The target is the flagellar protein FliJ from Alphaproteobacteria: MSGKKNTFERLALKEHIEMTKKARDMRLLHEELKHTELMKQQIDDALAQTPKKTAATTGNELKSGNWFVEKILEQRTTIQNKCDFLENEVTTAQEKLSAARLRHAKASDKASERHKEIMLEKENKREADLPKRNIIRNV

The starting design is an 89-residue minibinder: SRKSIFEIIAEEFVEHSKRKLEEAPEKAEEIYREMADIAIFFLKHSKIFIKPEDFEELLKEIEEAKAKALPIEATEEILKKIVKAAEAN

Modelled complex:
């Protein structure tokens, strides 16, 4: 019965490939978020290292220190915005992966159901041939 | 490629100093000393990420560059060392 097709097997393969792509996308976004969170922690730790002013501190040294802190704070804002963006992107990627997993599960279930139908049809054909074989033997 | 926060800050700092020099080349020595001062603040704010012996060596290099009013390129090279030292941790 080579003419029996299980087209749901090809659908299940297609959905598996899509699911794998969505999983990779989600992992890459999660890694980028973790890196950006590390950058935020590093900049917060750097801000905690503010040098103390002394009587020997010049006006030029105060301006240079103020410029540096201002730039760190600008970068902190940029990093925080990137964290917020990536958190949303990870959430979206998780939703897409969940949908792809469901589509794959449904396709796999249909492929399994079709496989059982094909096997039952083969068994019914085999049983239909048994009485004929017995008739041939009596003769 | 991923840049560390140290590399990002150092690049911002170098670009700032180059812009100032282009706008006011007659103030070159003042700008060179300012760049060294900013590098000292960068190093001090990065202290927890840097081995103590590397920190002291780098501080000595910047203080010498400041004292001699060395050009931007000298402090830029020291900043690259600071970035490497902070990233090694």
């Amino acid at each position: 019965m080579s003419g029996k097709k299980n087209t749901f097997e090809r659908l299940a393969l297609k959905e598996h490939i899509e699911m794998t792509k969505k999983a990779r996308d989600m992992r890459l976004l999660h890694e980028e978020l973790k890196h950006t969170e590390l950058m935020k922690q590093q900049i917060d730790d750097a801000l905690a290292q503010t040098p103390k002013k002394t009587a020997a501190t010049t006006g030029n040294e105060l301006k240079s220190g103020n410029w540096f802190v201002e730039k760190i704070l600008e970068q902190r804002t940029t990093i925080q915005n990137k964290c917020d963006f990536l958190e949303n992107e990870v959430t979206t990627a998780q939703e897409k992966l969940s949908a792809a997993r469901l589509r794959h599960a449904k396709a796999s279930d249909k492929a399994s159901e079709r496989h059982k139908e094909i096997m039952l049809e083969k068994e019914n054909k085999r049983e239909a041939d048994l009485p004929k074989r017995n008739i041939i033997r009596n003769v | 490629s991923r840049k560390s926060i140290f590399e990002i800050i150092a690049e911002e700092f170098v670009e700032h100093s180059k812009r100032k020099l282009e706008e006011a080349p007659e103030k070159a020595e003042e700008i060179y000393r300012e760049m060294a001062d900013i590098a000292i603040f960068f190093l001090k704010h990065s202290k927890i990420f840097i081995k103590p012996e590397d920190f002291e060596e780098l501080l000595k290099e910047i203080e010498e560059a400041k004292a001699k009013a060395l050009p931007i390129e000298a402090t830029e090279e020291i900043l690259k060392k600071i970035v490497k030292a902070a990233e090694a941790n």

The site spans two helical stretches of FliJ, roughly Glu31 to Leu47 and Glu61 to Ile79, and part of the loop between them. Here the target offers nonpolar side chains, including Met39, Ile43, Trp67, Phe68 and Ile72, among polar and acidic ones. The binder meets them mainly with its first two helices. Mutations always refer to the binder, and each trial is compared with the best design so far, called the current lead. All structures and binding effects are computed estimates that experiments would have to confirm.

## Trial 1: position 9

Is p.Ile9Leu a gain-of-affinity mutation? Yes, predicted affinity improves. In the binder's first helix, Ile9 only grazes target Phe68 and Ile72, whereas leucine rests against target Ile72 and Gln75. Moving the branch farther from the backbone probably lets the same nonpolar bulk fit better. Elsewhere, binder Lys3 gains a backbone hydrogen bond to target His35, and binder Ile38 stops packing against target Ser64. This variant becomes the current lead.

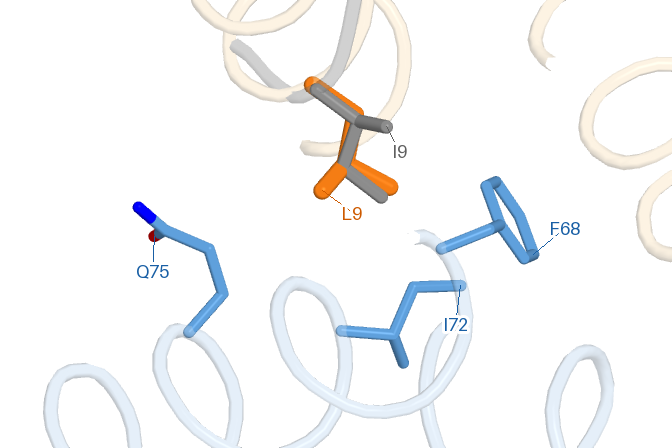
Binder p.Ile9Leu, with the old side chain in gray, the new one in orange, and target Phe68, Ile72 and Gln75 in blue. Each close-up shows one of several predicted models, with close polar atoms joined by dashes; the text goes by what most predictions agree on, which may be fewer bonds.

## Trial 2: position 49

Does p.Phe49Ser reduce binding to the target? Yes, predicted binding falls sharply. Phe49, in the binder's second helix, lies against target Gln42 and Asp45. With serine, the binder cannot be placed reliably on FliJ, which suggests that the large ring helps to seat it.

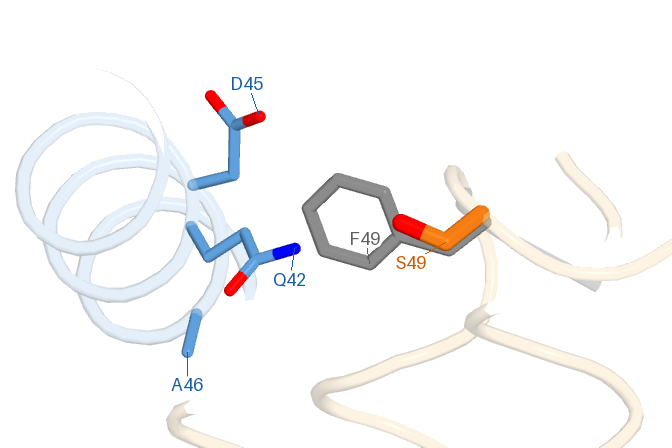
Binder p.Phe49Ser with target Gln42, Asp45 and Ala46.

## Trial 3: positions 6 and 49

Would dropping p.Phe6Gln with p.Phe49Asn from the panel mean missing a better binder? No, predicted binding declines steeply. Both binder phenylalanines, one from each contacting helix, press on target Gln42. Replacing them with polar amides leaves the bound arrangement uncertain. Lost aromatic packing is a plausible cause, though the two effects cannot be separated.

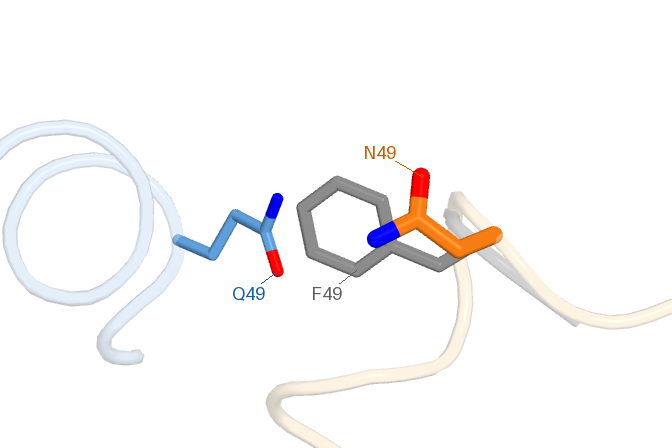
Binder p.Phe49Asn near target Gln49, with the old binder overlaid on the new pose.

## Trial 4: position 49

Does p.Phe49Tyr bring a gain in affinity? No, it reduces predicted affinity. Tyrosine keeps the packing against target Gln42 and Asp45 and adds a hydrogen bond to Asp45. Binder His45 and Ile48 also gain backbone hydrogen bonds with target Gln49. These contacts do not explain the decline, although taking water away from the new hydroxyl may cost more than its bond repays.

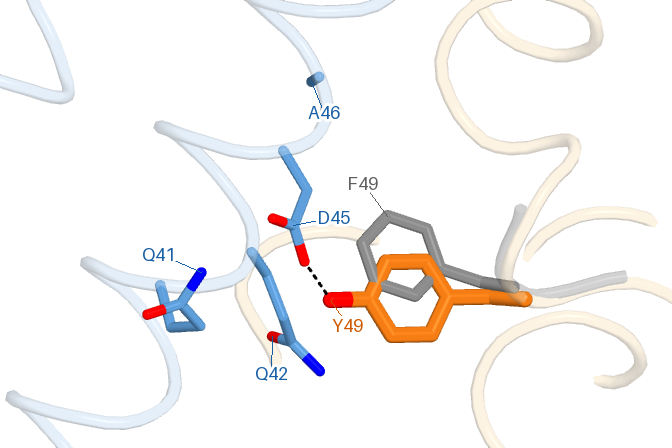
Binder p.Phe49Tyr with target Gln41, Gln42, Asp45 and Ala46.

## Trial 5: positions 37 and 47

Do p.Asp37Ser and p.Lys47Arg together reduce binding? Yes, modelled binding weakens. In the binder's second helix, Ser37 removes a negative charge near target Glu61 but only brushes target Ser64. Arginine gives up the lysine's faint contact with target Gln49. Binder Ile38 regains target Ser64, while binder Leu9 loses target Gln75. Any relief of repulsion appears to be outweighed.

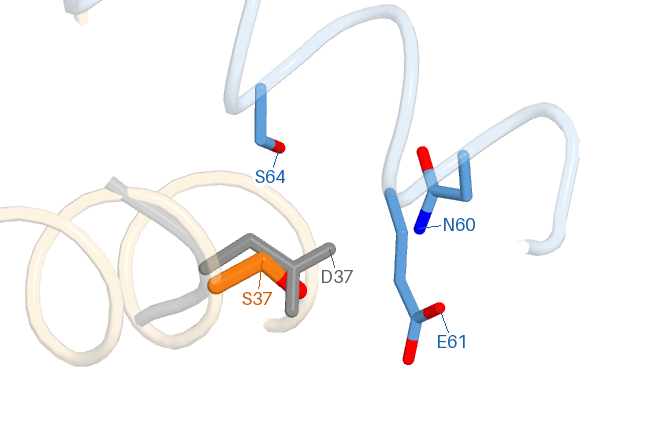
Binder p.Asp37Ser with target Asn60, Glu61 and Ser64.

## Trial 6: position 34

If p.Glu34Gln is left out, is a better binder lost? No, it is predicted to bind far worse. Both side chains at this second-helix position merely skim target Ser64. Binder Phe13 gains packing against target Lys71, and binder Lys3 loses its backbone hydrogen bond to target His35. Such modest shifts do not readily account for so large a loss.

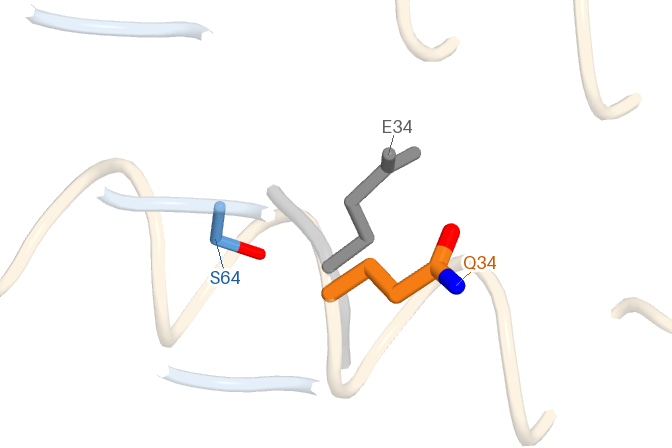
Binder p.Glu34Gln with target Ser64.

## Trial 7: positions 44 and 45

Is p.Lys44Glu with p.His45Phe a gain-of-affinity pair? Yes, computed affinity improves. In the binder's second helix, Lys44 leans on target Pro51, while His45 contacts target Pro51 and Phe68 and hydrogen-bonds to the target backbone at Ala46 and Gln49. Afterward, binder Glu44 has no lasting partner, but Phe45 nestles among target Ile43, Ala46, Leu47, Phe68 and Ile72.

That nonpolar patch plausibly suits phenylalanine better than histidine, although this trial alone cannot divide the credit. Binder Phe41 loses contact with target Glu61, as does binder Phe49 with target Asp45. Both mutations join Leu9 in the current lead.

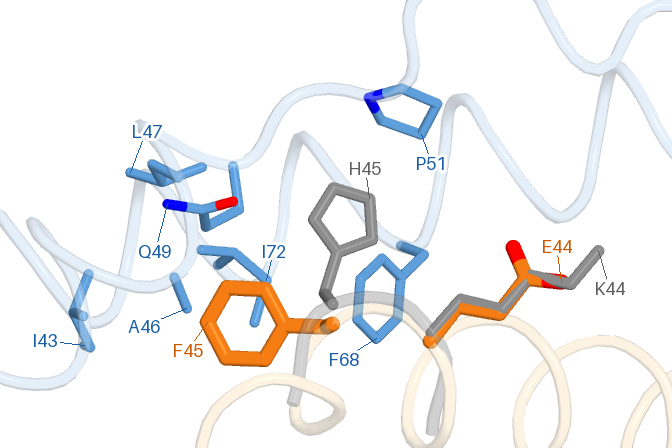
Binder p.His45Phe and p.Lys44Glu with target Ile43, Ala46, Leu47, Pro51, Phe68 and Ile72.

## Trial 8: positions 34 and 49

Does combining p.Glu34Asp and p.Phe49Asp reduce binding? Yes, the predicted loss is large. Binder Asp34 only grazes target Asn60 and Ser64, and Asp49 loses the ring's contact with target Gln42. Binder Phe6 and Ile48 also come away from target Gln42 and Asp45, respectively. An acid probably sits poorly near target Asp45, but either mutation could contribute.

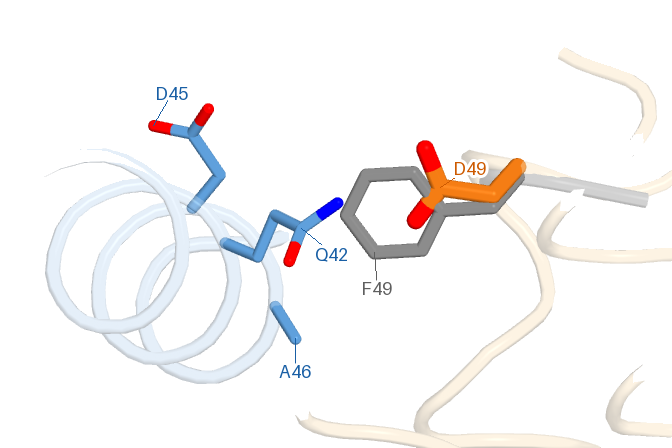
Binder p.Phe49Asp with target Gln42, Asp45 and Ala46.

## Trial 9: positions 37 and 38

Would setting aside p.Asp37Gly with p.Ile38Phe mean overlooking a better binder? No, predicted binding declines. Binder Phe38 keeps the isoleucine's contact with target Trp67 and adds Ser64 and Phe68, while binder Phe41 loses target Ser64. Glycine removes the charge near target Glu61 and makes no stable contact. Its flexibility may weaken the second helix, or the new ring may crowd its neighbors.

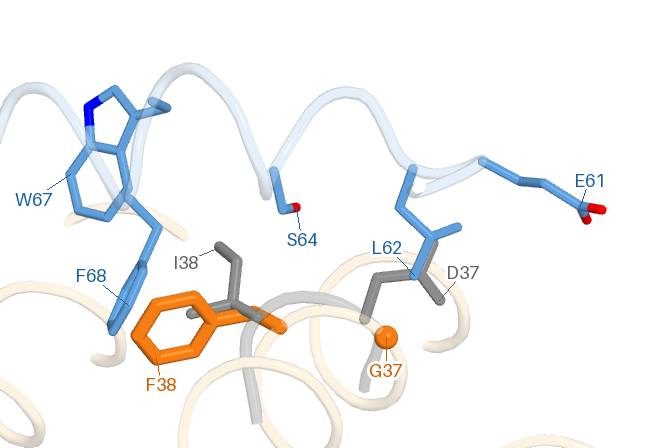
Binder p.Ile38Phe and p.Asp37Gly with target Glu61, Ser64, Trp67 and Phe68.

## Trial 10: positions 12 and 13

Do p.Glu12Thr and p.Phe13Ile raise affinity? No, predicted affinity is essentially unchanged. In the binder's first helix, Glu12 hydrogen-bonds to target Gln75 but sits near the like-charged Glu74. Threonine instead lies against target Trp67 and Lys71. Binder Ile13 preserves the phenylalanine's contacts with target Trp67 and Phe68. Gains and losses here and elsewhere seem to cancel, and the current lead stays.

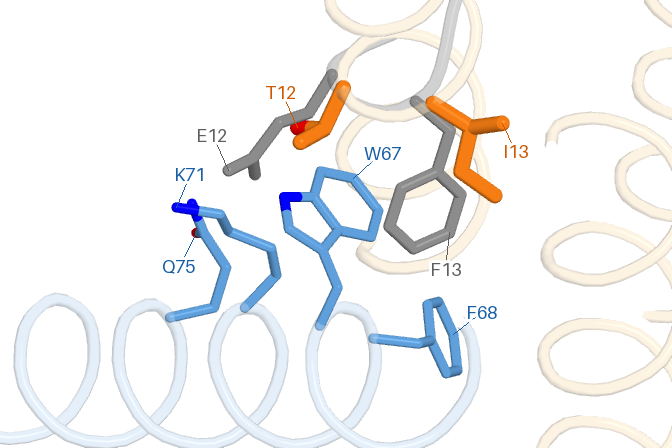
Binder p.Phe13Ile and p.Glu12Thr with target Trp67, Phe68, Lys71 and Gln75.

## Trial 11: position 45

Does p.Phe45His weaken binding? Yes, computed binding drops. Histidine recovers a hydrogen bond to the target backbone at Ala46 and touches target Pro51 and Phe68, but gives up Ile43, Leu47 and Ile72. Because binder Glu44 stays in place, this trial isolates position 45. It supports the inference that filling the nonpolar patch is worth more than the hydrogen bond.

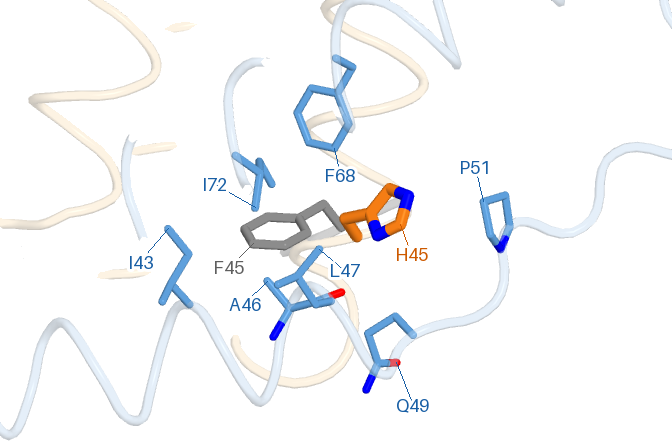
Binder p.Phe45His with target Ile43, Ala46, Leu47, Pro51, Phe68 and Ile72.

## Trial 12: positions 12 and 41

Would the panel lose a better binder without p.Glu12Asp plus p.Phe41Trp? No, the pair is predicted to bind about the same. Binder Asp12 keeps the hydrogen bond to target Gln75 and is no longer close to target Glu74. In the binder's second helix, Trp41 covers target Ser64, Gly65 and Phe68 just as phenylalanine does, so the larger ring finds no new packing partner.

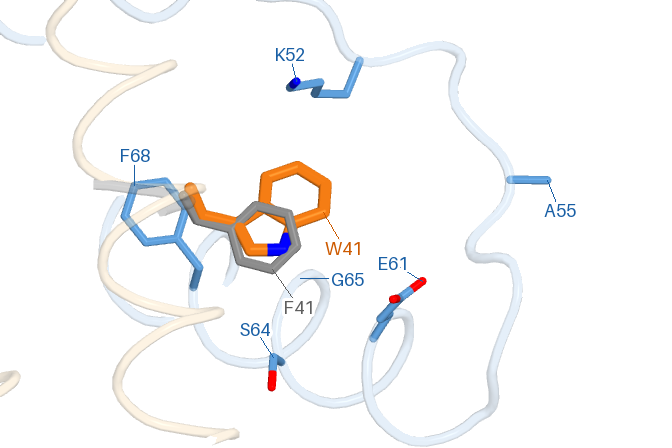
Binder p.Phe41Trp with target Glu61, Ser64, Gly65 and Phe68.

## Trial 13: position 13

Is p.Phe13Asp a gain-of-affinity mutation? No, modelled affinity stays about level. The phenylalanine rests on target Trp67 and Phe68, which aspartate hardly reaches. Among other shifts, binder Ile38 picks up target Phe68 and binder Phe41 picks up target Val69. These neighbors may compensate, or the ring may simply contribute less than its contacts suggest.

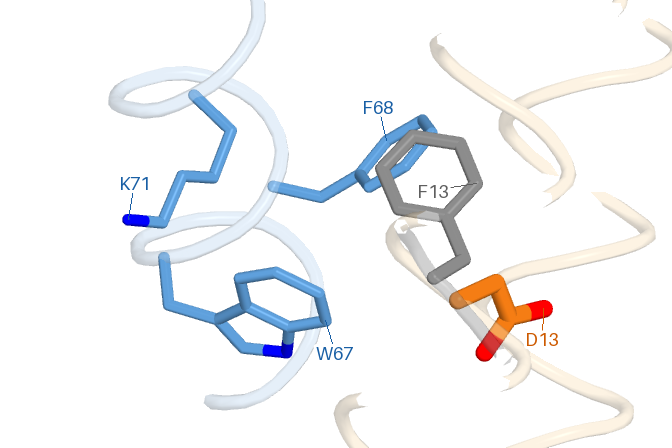
Binder p.Phe13Asp with target Trp67, Phe68 and Lys71.

## Trial 14: position 13

Does p.Phe13Met reduce binding to FliJ? No, predicted binding holds. Methionine retains target Trp67 but lets go of Phe68. Binder Ile38 gains target Ser64, and binder Leu9 loses target Gln75. With aromatic, flexible nonpolar and acidic side chains faring alike, this position appears tolerant. The current lead keeps Phe13.

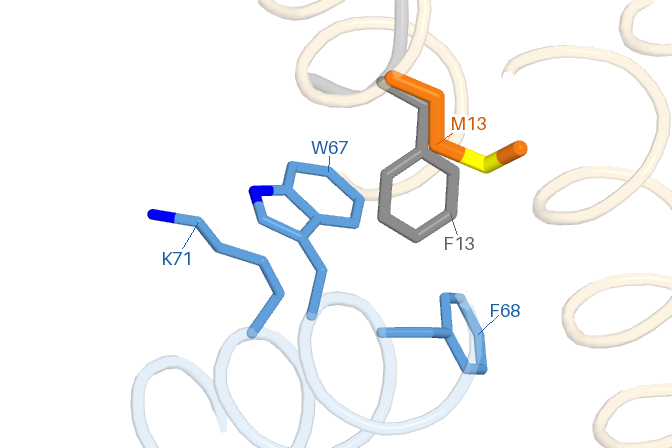
Binder p.Phe13Met with target Trp67, Phe68 and Lys71.

## Trial 15: positions 42 and 45

Would dropping p.Phe42His with p.Phe45His mean missing a better binder? No, predicted binding is far weaker. Binder His42, in the second helix, still meets target Phe68, while His45 again forfeits target Ile43, Leu47 and Ile72. The loss exceeds that of p.Phe45His alone, suggesting that position 42 also prefers a nonpolar ring even though its contact survives.

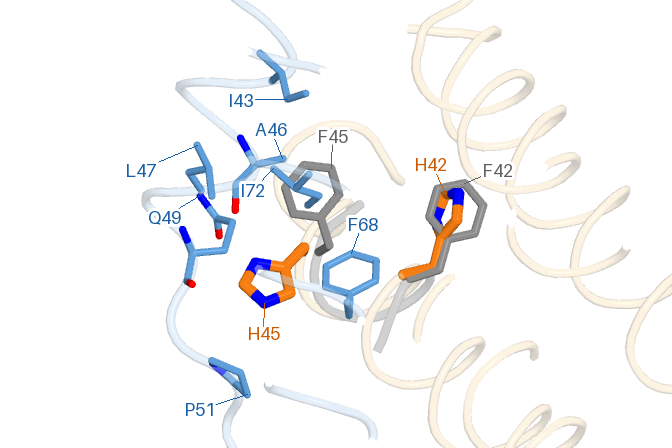
Binder p.Phe45His and p.Phe42His with target Ile43, Ala46, Leu47, Pro51, Phe68 and Ile72.

## Trial 16: position 37

Does p.Asp37Glu improve affinity? No, computed affinity is much the same. The longer side chain packs against target Glu61 and hydrogen-bonds to target Ser64, but its negative charge remains close to that of Glu61. The added contacts may be too weak to matter or may be offset by repulsion.

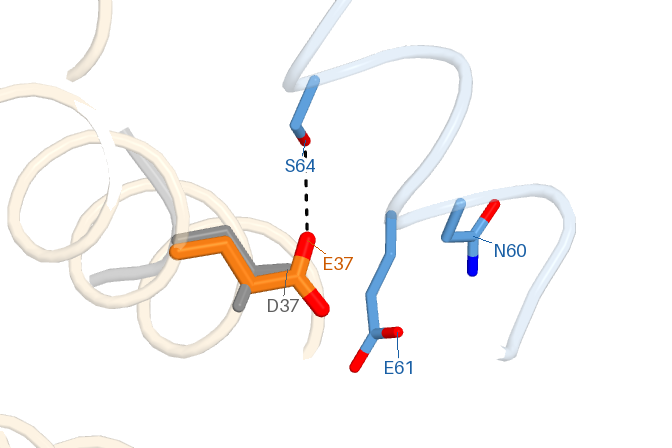
Binder p.Asp37Glu with target Asn60, Glu61 and Ser64.

## Trial 17: positions 8 and 49

Do p.Ile8His and p.Phe49Thr reduce binding? Yes, modelled binding falls a long way. Ile8, in the binder's first helix, lightly touches target Met39 and Gln75, and binder Phe49 lies against target Gln42. Neither replacement holds a contact, and binder Phe6 also loses target Gln42. This resembles the other removals of the position 49 ring, though the histidine may share responsibility.

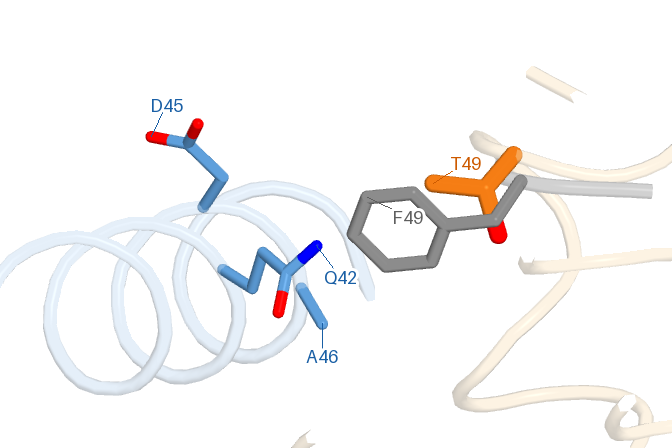
Binder p.Phe49Thr with target Gln42, Asp45 and Ala46.

## Trial 18: position 41

If p.Phe41Leu leaves the panel, does a better binder go with it? No, it is expected to bind about equally well. Leucine keeps the contact with target Phe68 while giving up target Ser64 and Gly65. Phenylalanine, tryptophan and leucine all reach that target ring, so nonpolar contact with it may be all this position needs.

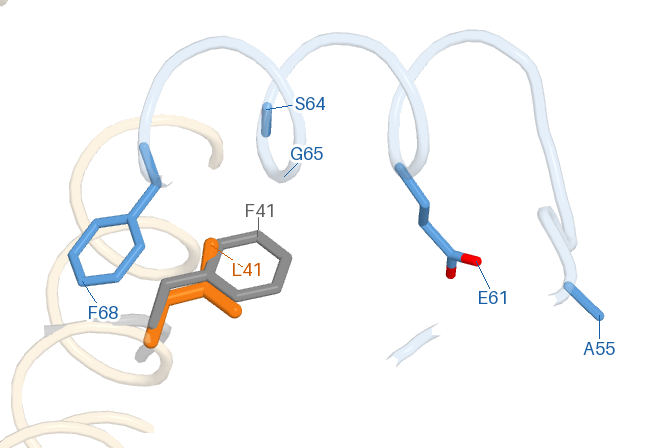
Binder p.Phe41Leu with target Glu61, Ser64, Gly65 and Phe68.

## Trial 19: position 8

Is p.Ile8Asn a gain-of-affinity mutation? No, it greatly reduces predicted affinity. Isoleucine only brushes target Met39 and Gln75, and asparagine still brushes Gln75, so direct contacts explain little. Binder Phe6 does lose its packing against target Gln42. One possibility is that isoleucine helps hold the first helix in position, a job that polar side chains do less well.

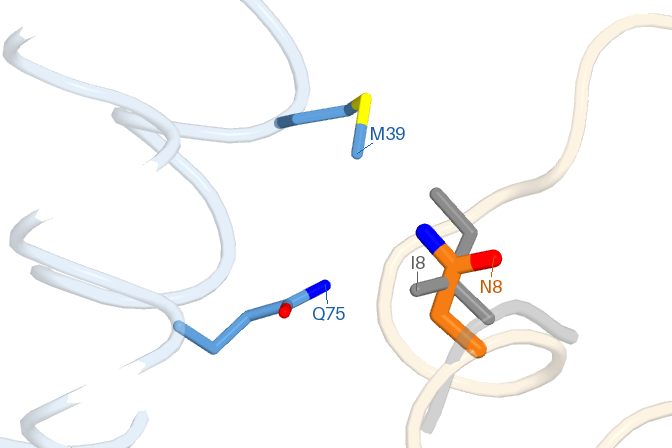
Binder p.Ile8Asn with target Met39 and Gln75.

## What the predictions favor

The best design overall carries p.Ile9Leu, p.Lys44Glu and p.His45Phe: SRKSIFEILAEEFVEHSKRKLEEAPEKAEEIYREMADIAIFFLEFSKIFIKPEDFEELLKEIEEAKAKALPIEATEEILKKIVKAAEAN

It is predicted to bind far better than the starting design, and its interface is modelled with confidence.

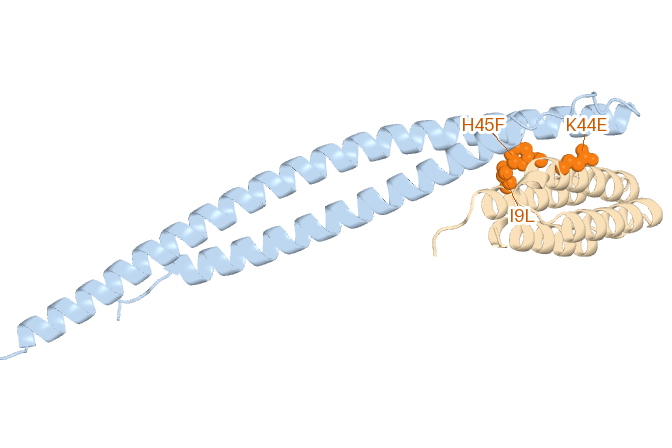
The whole final complex, with the target in pale blue, the binder in pale orange, and side chains that differ from the start as orange spheres.

The predictions favor a nonpolar center built around target Phe68 and Ile72. Binder position 45 does better with phenylalanine than histidine, reaching those residues as well as target Ile43, Ala46 and Leu47. Binder Leu9 against target Ile72 and Gln75 is favored over isoleucine, and binder Phe42 appears to suit target Phe68. Against target Gln42, binder position 49 does best with phenylalanine: tyrosine is worse, and every variant with a small polar residue there is far worse.

Around this center, binder Ile5 and Phe6 add packing at target Gln42, and binder Arg2 and Lys66 form salt bridges with target Glu32 and Glu61, respectively, though none is tested alone. Binder position 13 accepts varied side chains, position 41 accepts several large nonpolar ones, and position 37 takes either acid.

The predictions also favor keeping binder Ile8 and Glu34, however slight their contacts look. They argue against polar replacements at binder positions 8, 42, 45 and 49, and against trading nonpolar packing for an extra hydrogen bond.